# A nanobody against carbon monoxide dehydrogenase

How does a binder grip a surface where flexible, oily methionines lie beside charged side chains and exposed backbone? Burying nonpolar groups pays, but taking water from a polar group costs energy unless a partner replaces it. A site on carbon monoxide dehydrogenase from Alkalihalobacillus poses this problem.

Target sequence: MTVAQEVGRVQRHIEDVWGYVKEMNNWAVNMPGYVDYQEVSEDVSLWTLKVEAGMFKRDVEFTVTKTEFIEPTELTFTLKAKKEGIVGSGSFKASIVDEQTTDIEINLQMVGKGMMEGMINNLLAKTLPNQCKELKDNIKQVLESEEVKSK

Starting nanobody: QVQLVESGGGLVQAGGSLRLSCAASGNIFPMYEFGWYRQTPGSQRELVATIVSIEGEFAGNTNYVDSVKGRFTISGDNAKNTVYLQMSSLKPEDTAVYYCNLLELNIRTWEPSEYWGQGTQVTVSS

Every structure and outcome here comes from computer modelling, and none from an experiment. Numbering is sequential along each chain rather than by an antibody scheme. Substitutions are always in the nanobody, and each candidate is built on and compared with the current lead, initially the starting sequence.

## Across the binding loops

What does Glu55Leu do in CDR2?

Prediction: It is expected to reduce affinity. Glutamate packs against target Gly54 and Met55 and hydrogen-bonds to the Gly54 backbone, while the leucine candidate has no reliable pose. Leucine's side chain cannot form hydrogen bonds, which may matter beside exposed backbone.

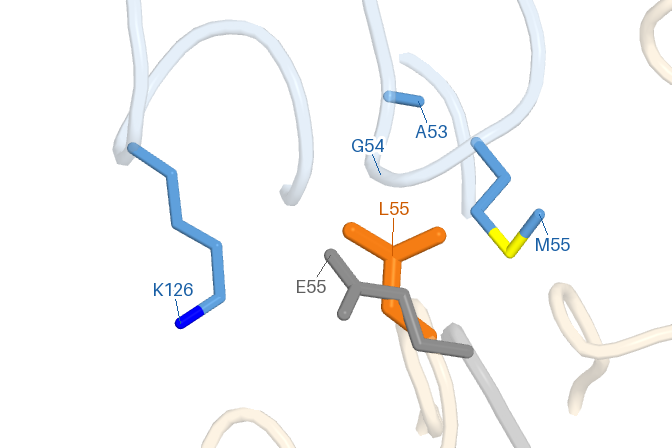
Glu55Leu near target Ala53, Gly54, Met55 and Lys126, with the old side chain gray, the new one orange and target residues blue. These views use one predicted model apiece and draw its polar contacts as dashes; the text follows the consensus of the predictions, so the two can differ.

How does Leu103Trp fare in CDR3?

Prediction: Binding is predicted to diminish sharply. Leucine nestles against target Met115, Met116 and Met119; with tryptophan, the model cannot place the nanobody confidently. Both are hydrophobic, so the large, rigid ring probably fits poorly.

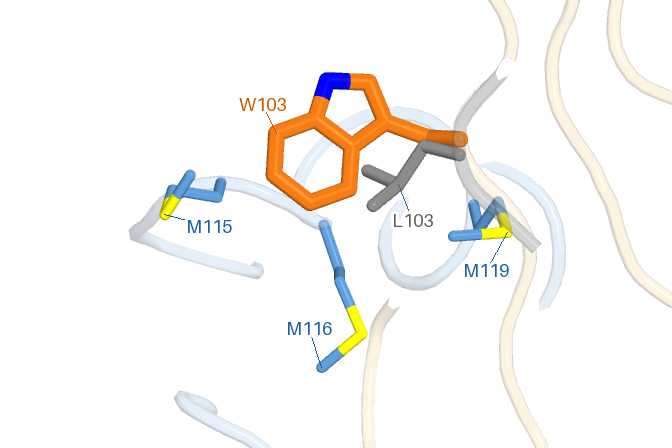
Leu103Trp beside target Met115, Met116 and Met119.

What follows from Phe29Gly in CDR1 with Trp110Phe in CDR3?

Prediction: Expected affinity is essentially unchanged, and the current lead stays. Neither residue at 29 touches the target consistently. Phe110 keeps tryptophan's contacts with target Phe56, Arg58, Glu84 and Ile120 but loses Lys83, so a smaller aromatic ring seems adequate.

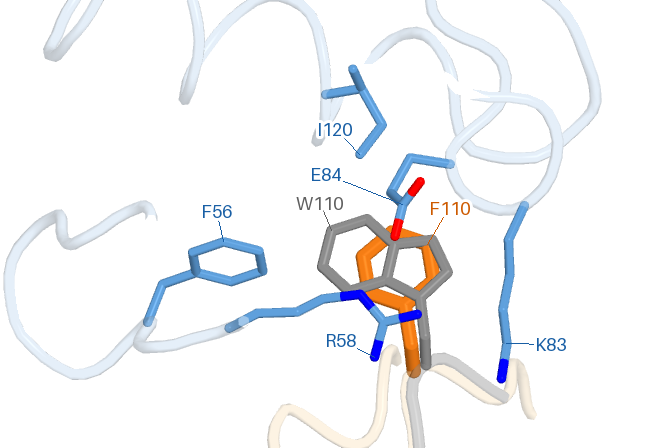
Trp110Phe among target Phe56, Arg58, Lys83, Glu84 and Ile120.

What about Met31Tyr in CDR1 with Thr109Glu in CDR3?

Prediction: The pair is expected to reduce affinity. Met31 lies against target Phe56, Met119 and Leu123, whereas Thr109 only brushes Arg58 and Lys83. No dependable pose emerges. Tyrosine may be too rigid for that nonpolar patch, but either substitution could be responsible.

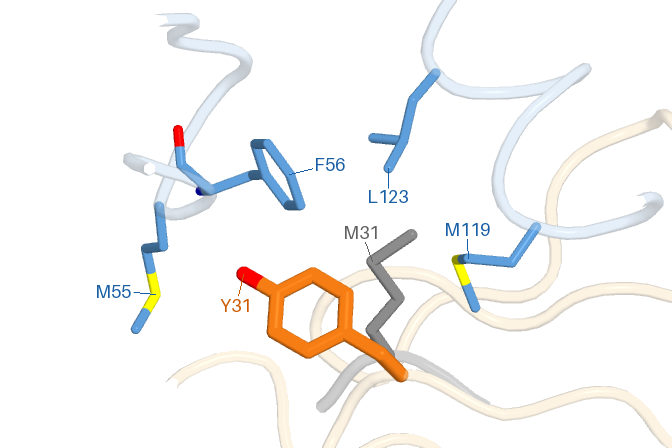
Met31Tyr near target Met55, Phe56, Met119 and Leu123.

## CDR3 and its surroundings

What happens with Trp110Arg?

Prediction: A large reduction in affinity is expected, with no credible pose. Tryptophan covers target Phe56 and Ile120 along with Arg58, Lys83 and Glu84. Arginine could in principle pair with Glu84, but it gives up the aromatic ring and brings positive charge near two basic residues, a plausible liability.

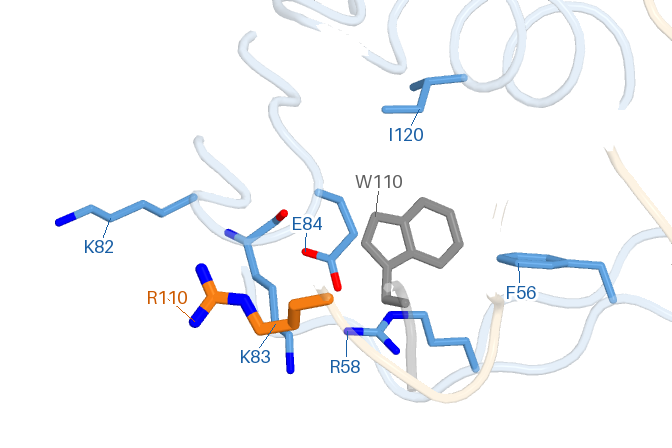
Trp110Arg, laid onto the earlier design's pose, near target Phe56, Arg58, Lys83, Glu84 and Ile120.

And Asn106Asp, in the same loop?

Prediction: This is predicted to boost binding, and it becomes the current lead. Neither side chain holds a steady target contact, and the nanobody's Glu33 loses its packing against target Met119. The contacts do not explain the gain.

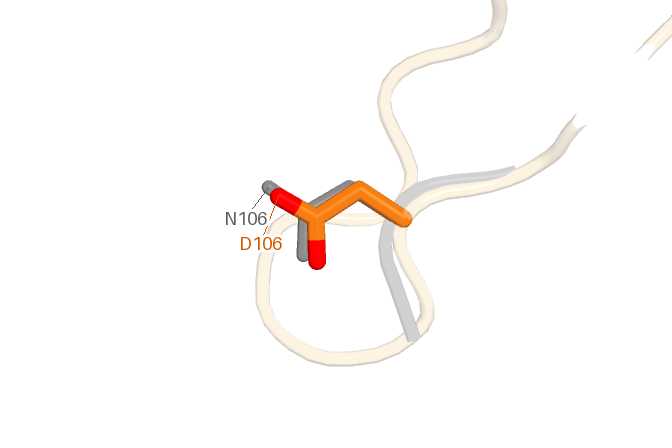
Asn106Asp, with no target residue close enough to be drawn.

What does the neighboring Leu105Asn do?

Prediction: It is predicted to diminish binding greatly. Leucine rests on target Met116 and Met119, and asparagine leaves the pose uncertain. The two are similar in size, which suggests that polarity is the problem: methionines offer an amide little to replace its water.

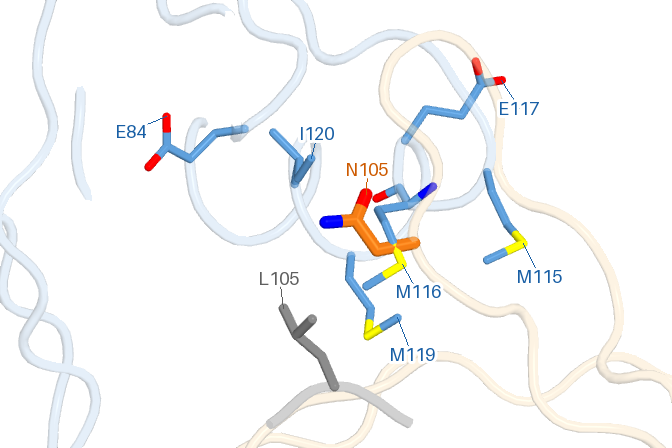
Leu105Asn, laid onto the earlier design's pose, near target Met115, Met116, Met119 and Ile120.

How do Leu103Met and Trp110Asp fare together?

Prediction: They are expected to reduce affinity severely. Leu103 meets the target's methionine cluster, and Trp110 meets Arg58, Glu84 and Ile120 in the current lead; the candidate has no trustworthy pose. Methionine stays nonpolar while aspartate swaps a broad ring for a small charge, but their effects cannot be separated.

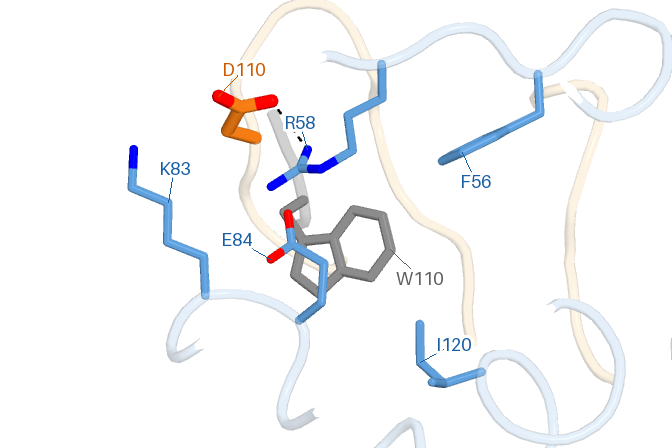
Trp110Asp near target Phe56, Arg58, Lys83, Glu84 and Ile120.

## Facing the target's helix

What comes of Glu33Ile in CDR1?

Prediction: Binding is predicted to diminish steeply. Glutamate merely grazes target Gly118 and Met119, yet with isoleucine the model finds no convincing pose. Such light contact leaves the loss unexplained.

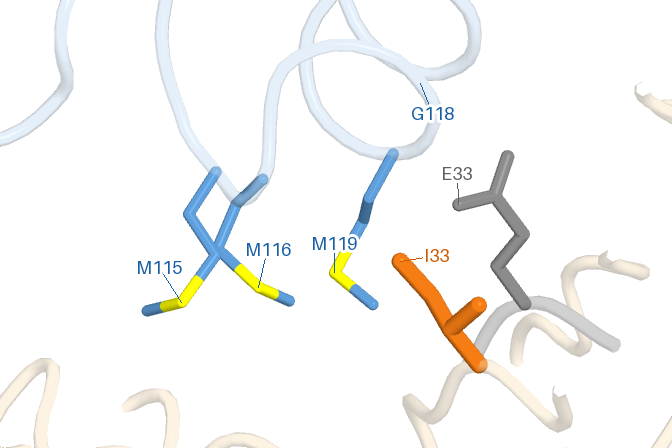
Glu33Ile near target Met115, Met116, Gly118 and Met119.

What if Val52Thr in CDR2 accompanies Leu103Met?

Prediction: This candidate is expected to reduce affinity. Thr52 keeps valine's packing on target Met119 and Asn122 and adds a hydrogen bond to Asn122. Met103 retains Met115 and Met119 but loses Met116. Either substitution may carry the cost, and an added hydrogen bond does not guarantee a net gain.

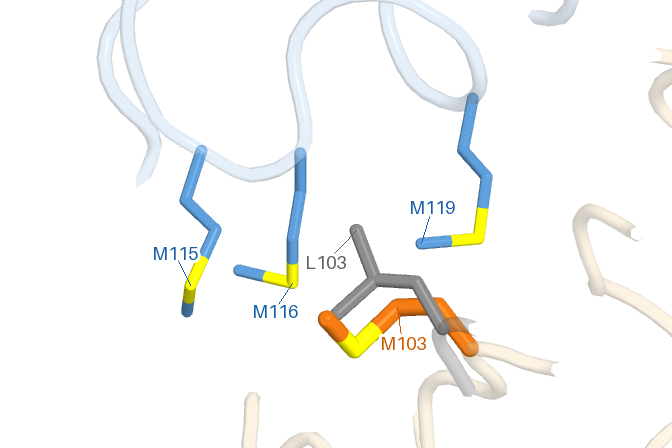
Leu103Met beside target Met115, Met116 and Met119.

## CDR1, CDR2 and the target loop around Met55

What is the effect of Ile54Val with Glu55Asp in CDR2?

Prediction: Together they are expected to enhance affinity, and both join the current lead. Val54 keeps target Asn122 and Leu123 and adds Met119. Asp55 trades packing on Gly54 and Met55 for a salt bridge with Lys126. The nanobody's Phe29 also reaches target Phe56, and its Pro30 reaches Ala53 and Gly54. The shorter pair may let both loops settle differently.

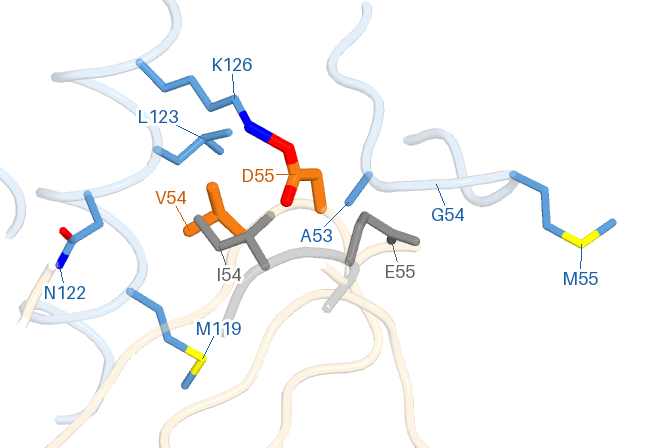
Ile54Val and Glu55Asp near target Gly54, Met55, Met119, Asn122, Leu123 and Lys126.

How does Pro30Ile play out in CDR1?

Prediction: It is predicted to boost binding and is carried forward. Proline touches target Ala53, Gly54 and Phe56, whereas isoleucine packs on Met55. The nanobody's Met31 gains target Phe56 and loses Leu123, while its Phe29 leaves Phe56. A branched nonpolar side chain suits methionine, and removing proline's backbone constraint may also help.

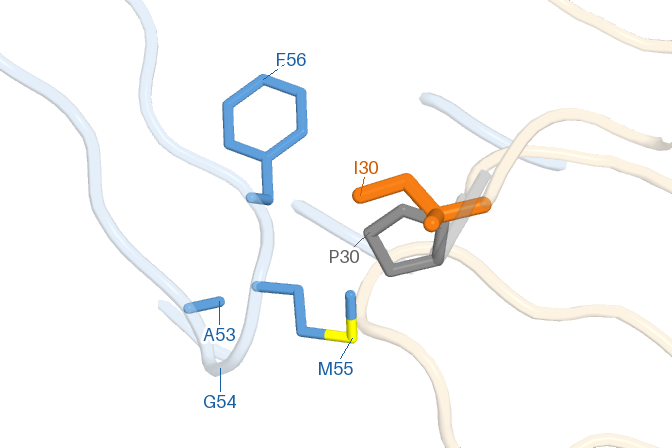
Pro30Ile beside target Ala53, Gly54, Met55 and Phe56.

What about Tyr32Asn in CDR1 with Val54Phe in CDR2?

Prediction: Enhanced affinity is expected, so the current lead takes both. Position 32 only skims target Met119 either way. Phe54 keeps Leu123 and Lys126 and exchanges Met119 and Asn122 for Ala53 and Phe56. The nanobody's Asp55 loses its Lys126 packing, and its side chain replaces its main chain in hydrogen-bonding to the target Met55 backbone. The ring plausibly bridges helix and strand, though neither substitution is tested alone.

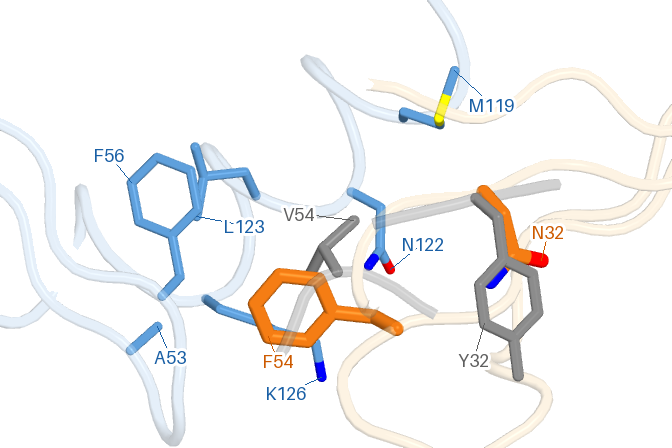
Val54Phe and Tyr32Asn near target Ala53, Phe56, Met119, Asn122, Leu123 and Lys126.

What happens when Ile30Pro and Asp55Glu restore the starting residues?

Prediction: The combination is predicted to diminish binding. Ile30 now packs on target Met55 and Phe56, but proline holds no steady contact. Glu55 keeps aspartate's hold on Met55, adding Gly54 packing and a hydrogen bond to the Phe56 backbone. The nanobody's Arg108 loses its backbone hydrogen bond to target Arg58. The losses may outweigh the additions, but blame cannot be assigned to one substitution.

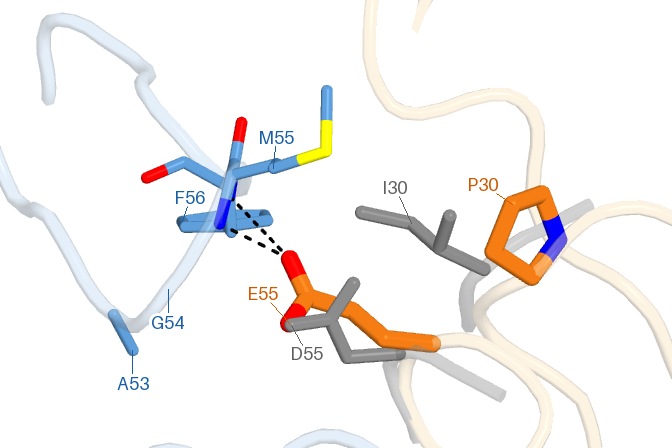
Asp55Glu and Ile30Pro near target Ala53, Gly54, Met55 and Phe56.

## CDR3 at the methionine cluster

How does Leu103Ala fare with Thr109Gln?

Prediction: Affinity is expected to fall a long way, and the pose becomes unreliable. Leu103 contacts target Met115, Met116 and Met119, while Thr109 hardly reaches Arg58 and Lys83. Alanine would probably leave a gap, although glutamine may contribute too.

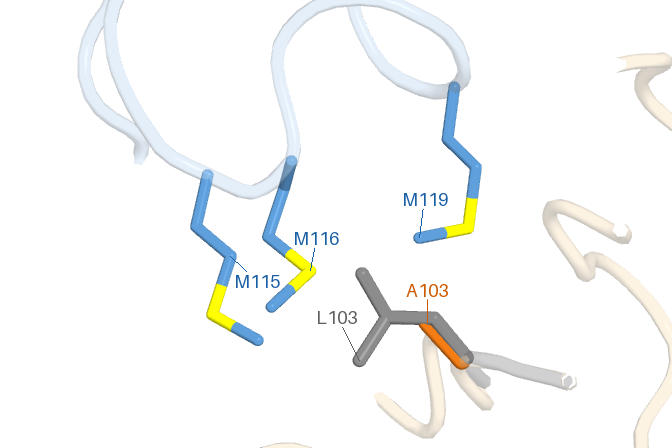
Leu103Ala, laid onto the earlier design's pose, beside target Met115, Met116 and Met119.

And Leu103Glu with Leu105Glu?

Prediction: These are predicted to diminish binding drastically. Both leucines pack on target Met116 and Met119, and Leu103 on Met115 as well; with glutamates, no secure pose appears. Burying neighboring negative charges against methionines is likely to be costly.

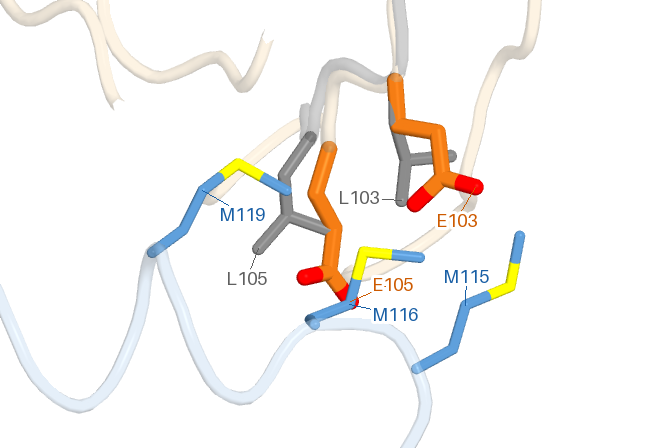
Leu103Glu and Leu105Glu, laid onto the earlier design's pose, beside target Met115, Met116 and Met119.

## The whole interface

The best design carries Pro30Ile, Tyr32Asn, Ile54Phe, Glu55Asp and Asn106Asp. It has a confidently modelled interface and is predicted to bind far better than the starting nanobody.

Its sequence: QVQLVESGGGLVQAGGSLRLSCAASGNIFIMNEFGWYRQTPGSQRELVATIVSFDGEFAGNTNYVDSVKGRFTISGDNAKNTVYLQMSSLKPEDTAVYYCNLLELDIRTWEPSEYWGQGTQVTVSS

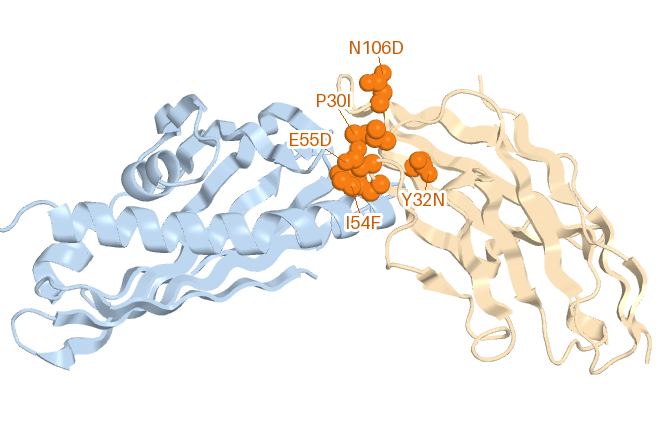
The final complex, with the target pale blue, the nanobody pale orange and side chains that differ from the start as orange spheres.

So what does this target want? The predictions favor leucines at nanobody positions 103 and 105 against the target's methionine cluster, and an aromatic ring at 110 across target Phe56, Arg58 and Ile120. They favor nonpolar Ile30, Met31, Val52 and Phe54 covering the surface from target Met55 and Phe56 to the helix bearing Met119 and Leu123, with Asp55 hydrogen-bonding to the target backbone. Glu33 and Asp106 are also preferred, for reasons the contacts leave open.

The predictions argue against charge at 110, polar side chains facing the methionines, a much larger or smaller residue at 103, and the aliphatic replacements tried at 33 and 55.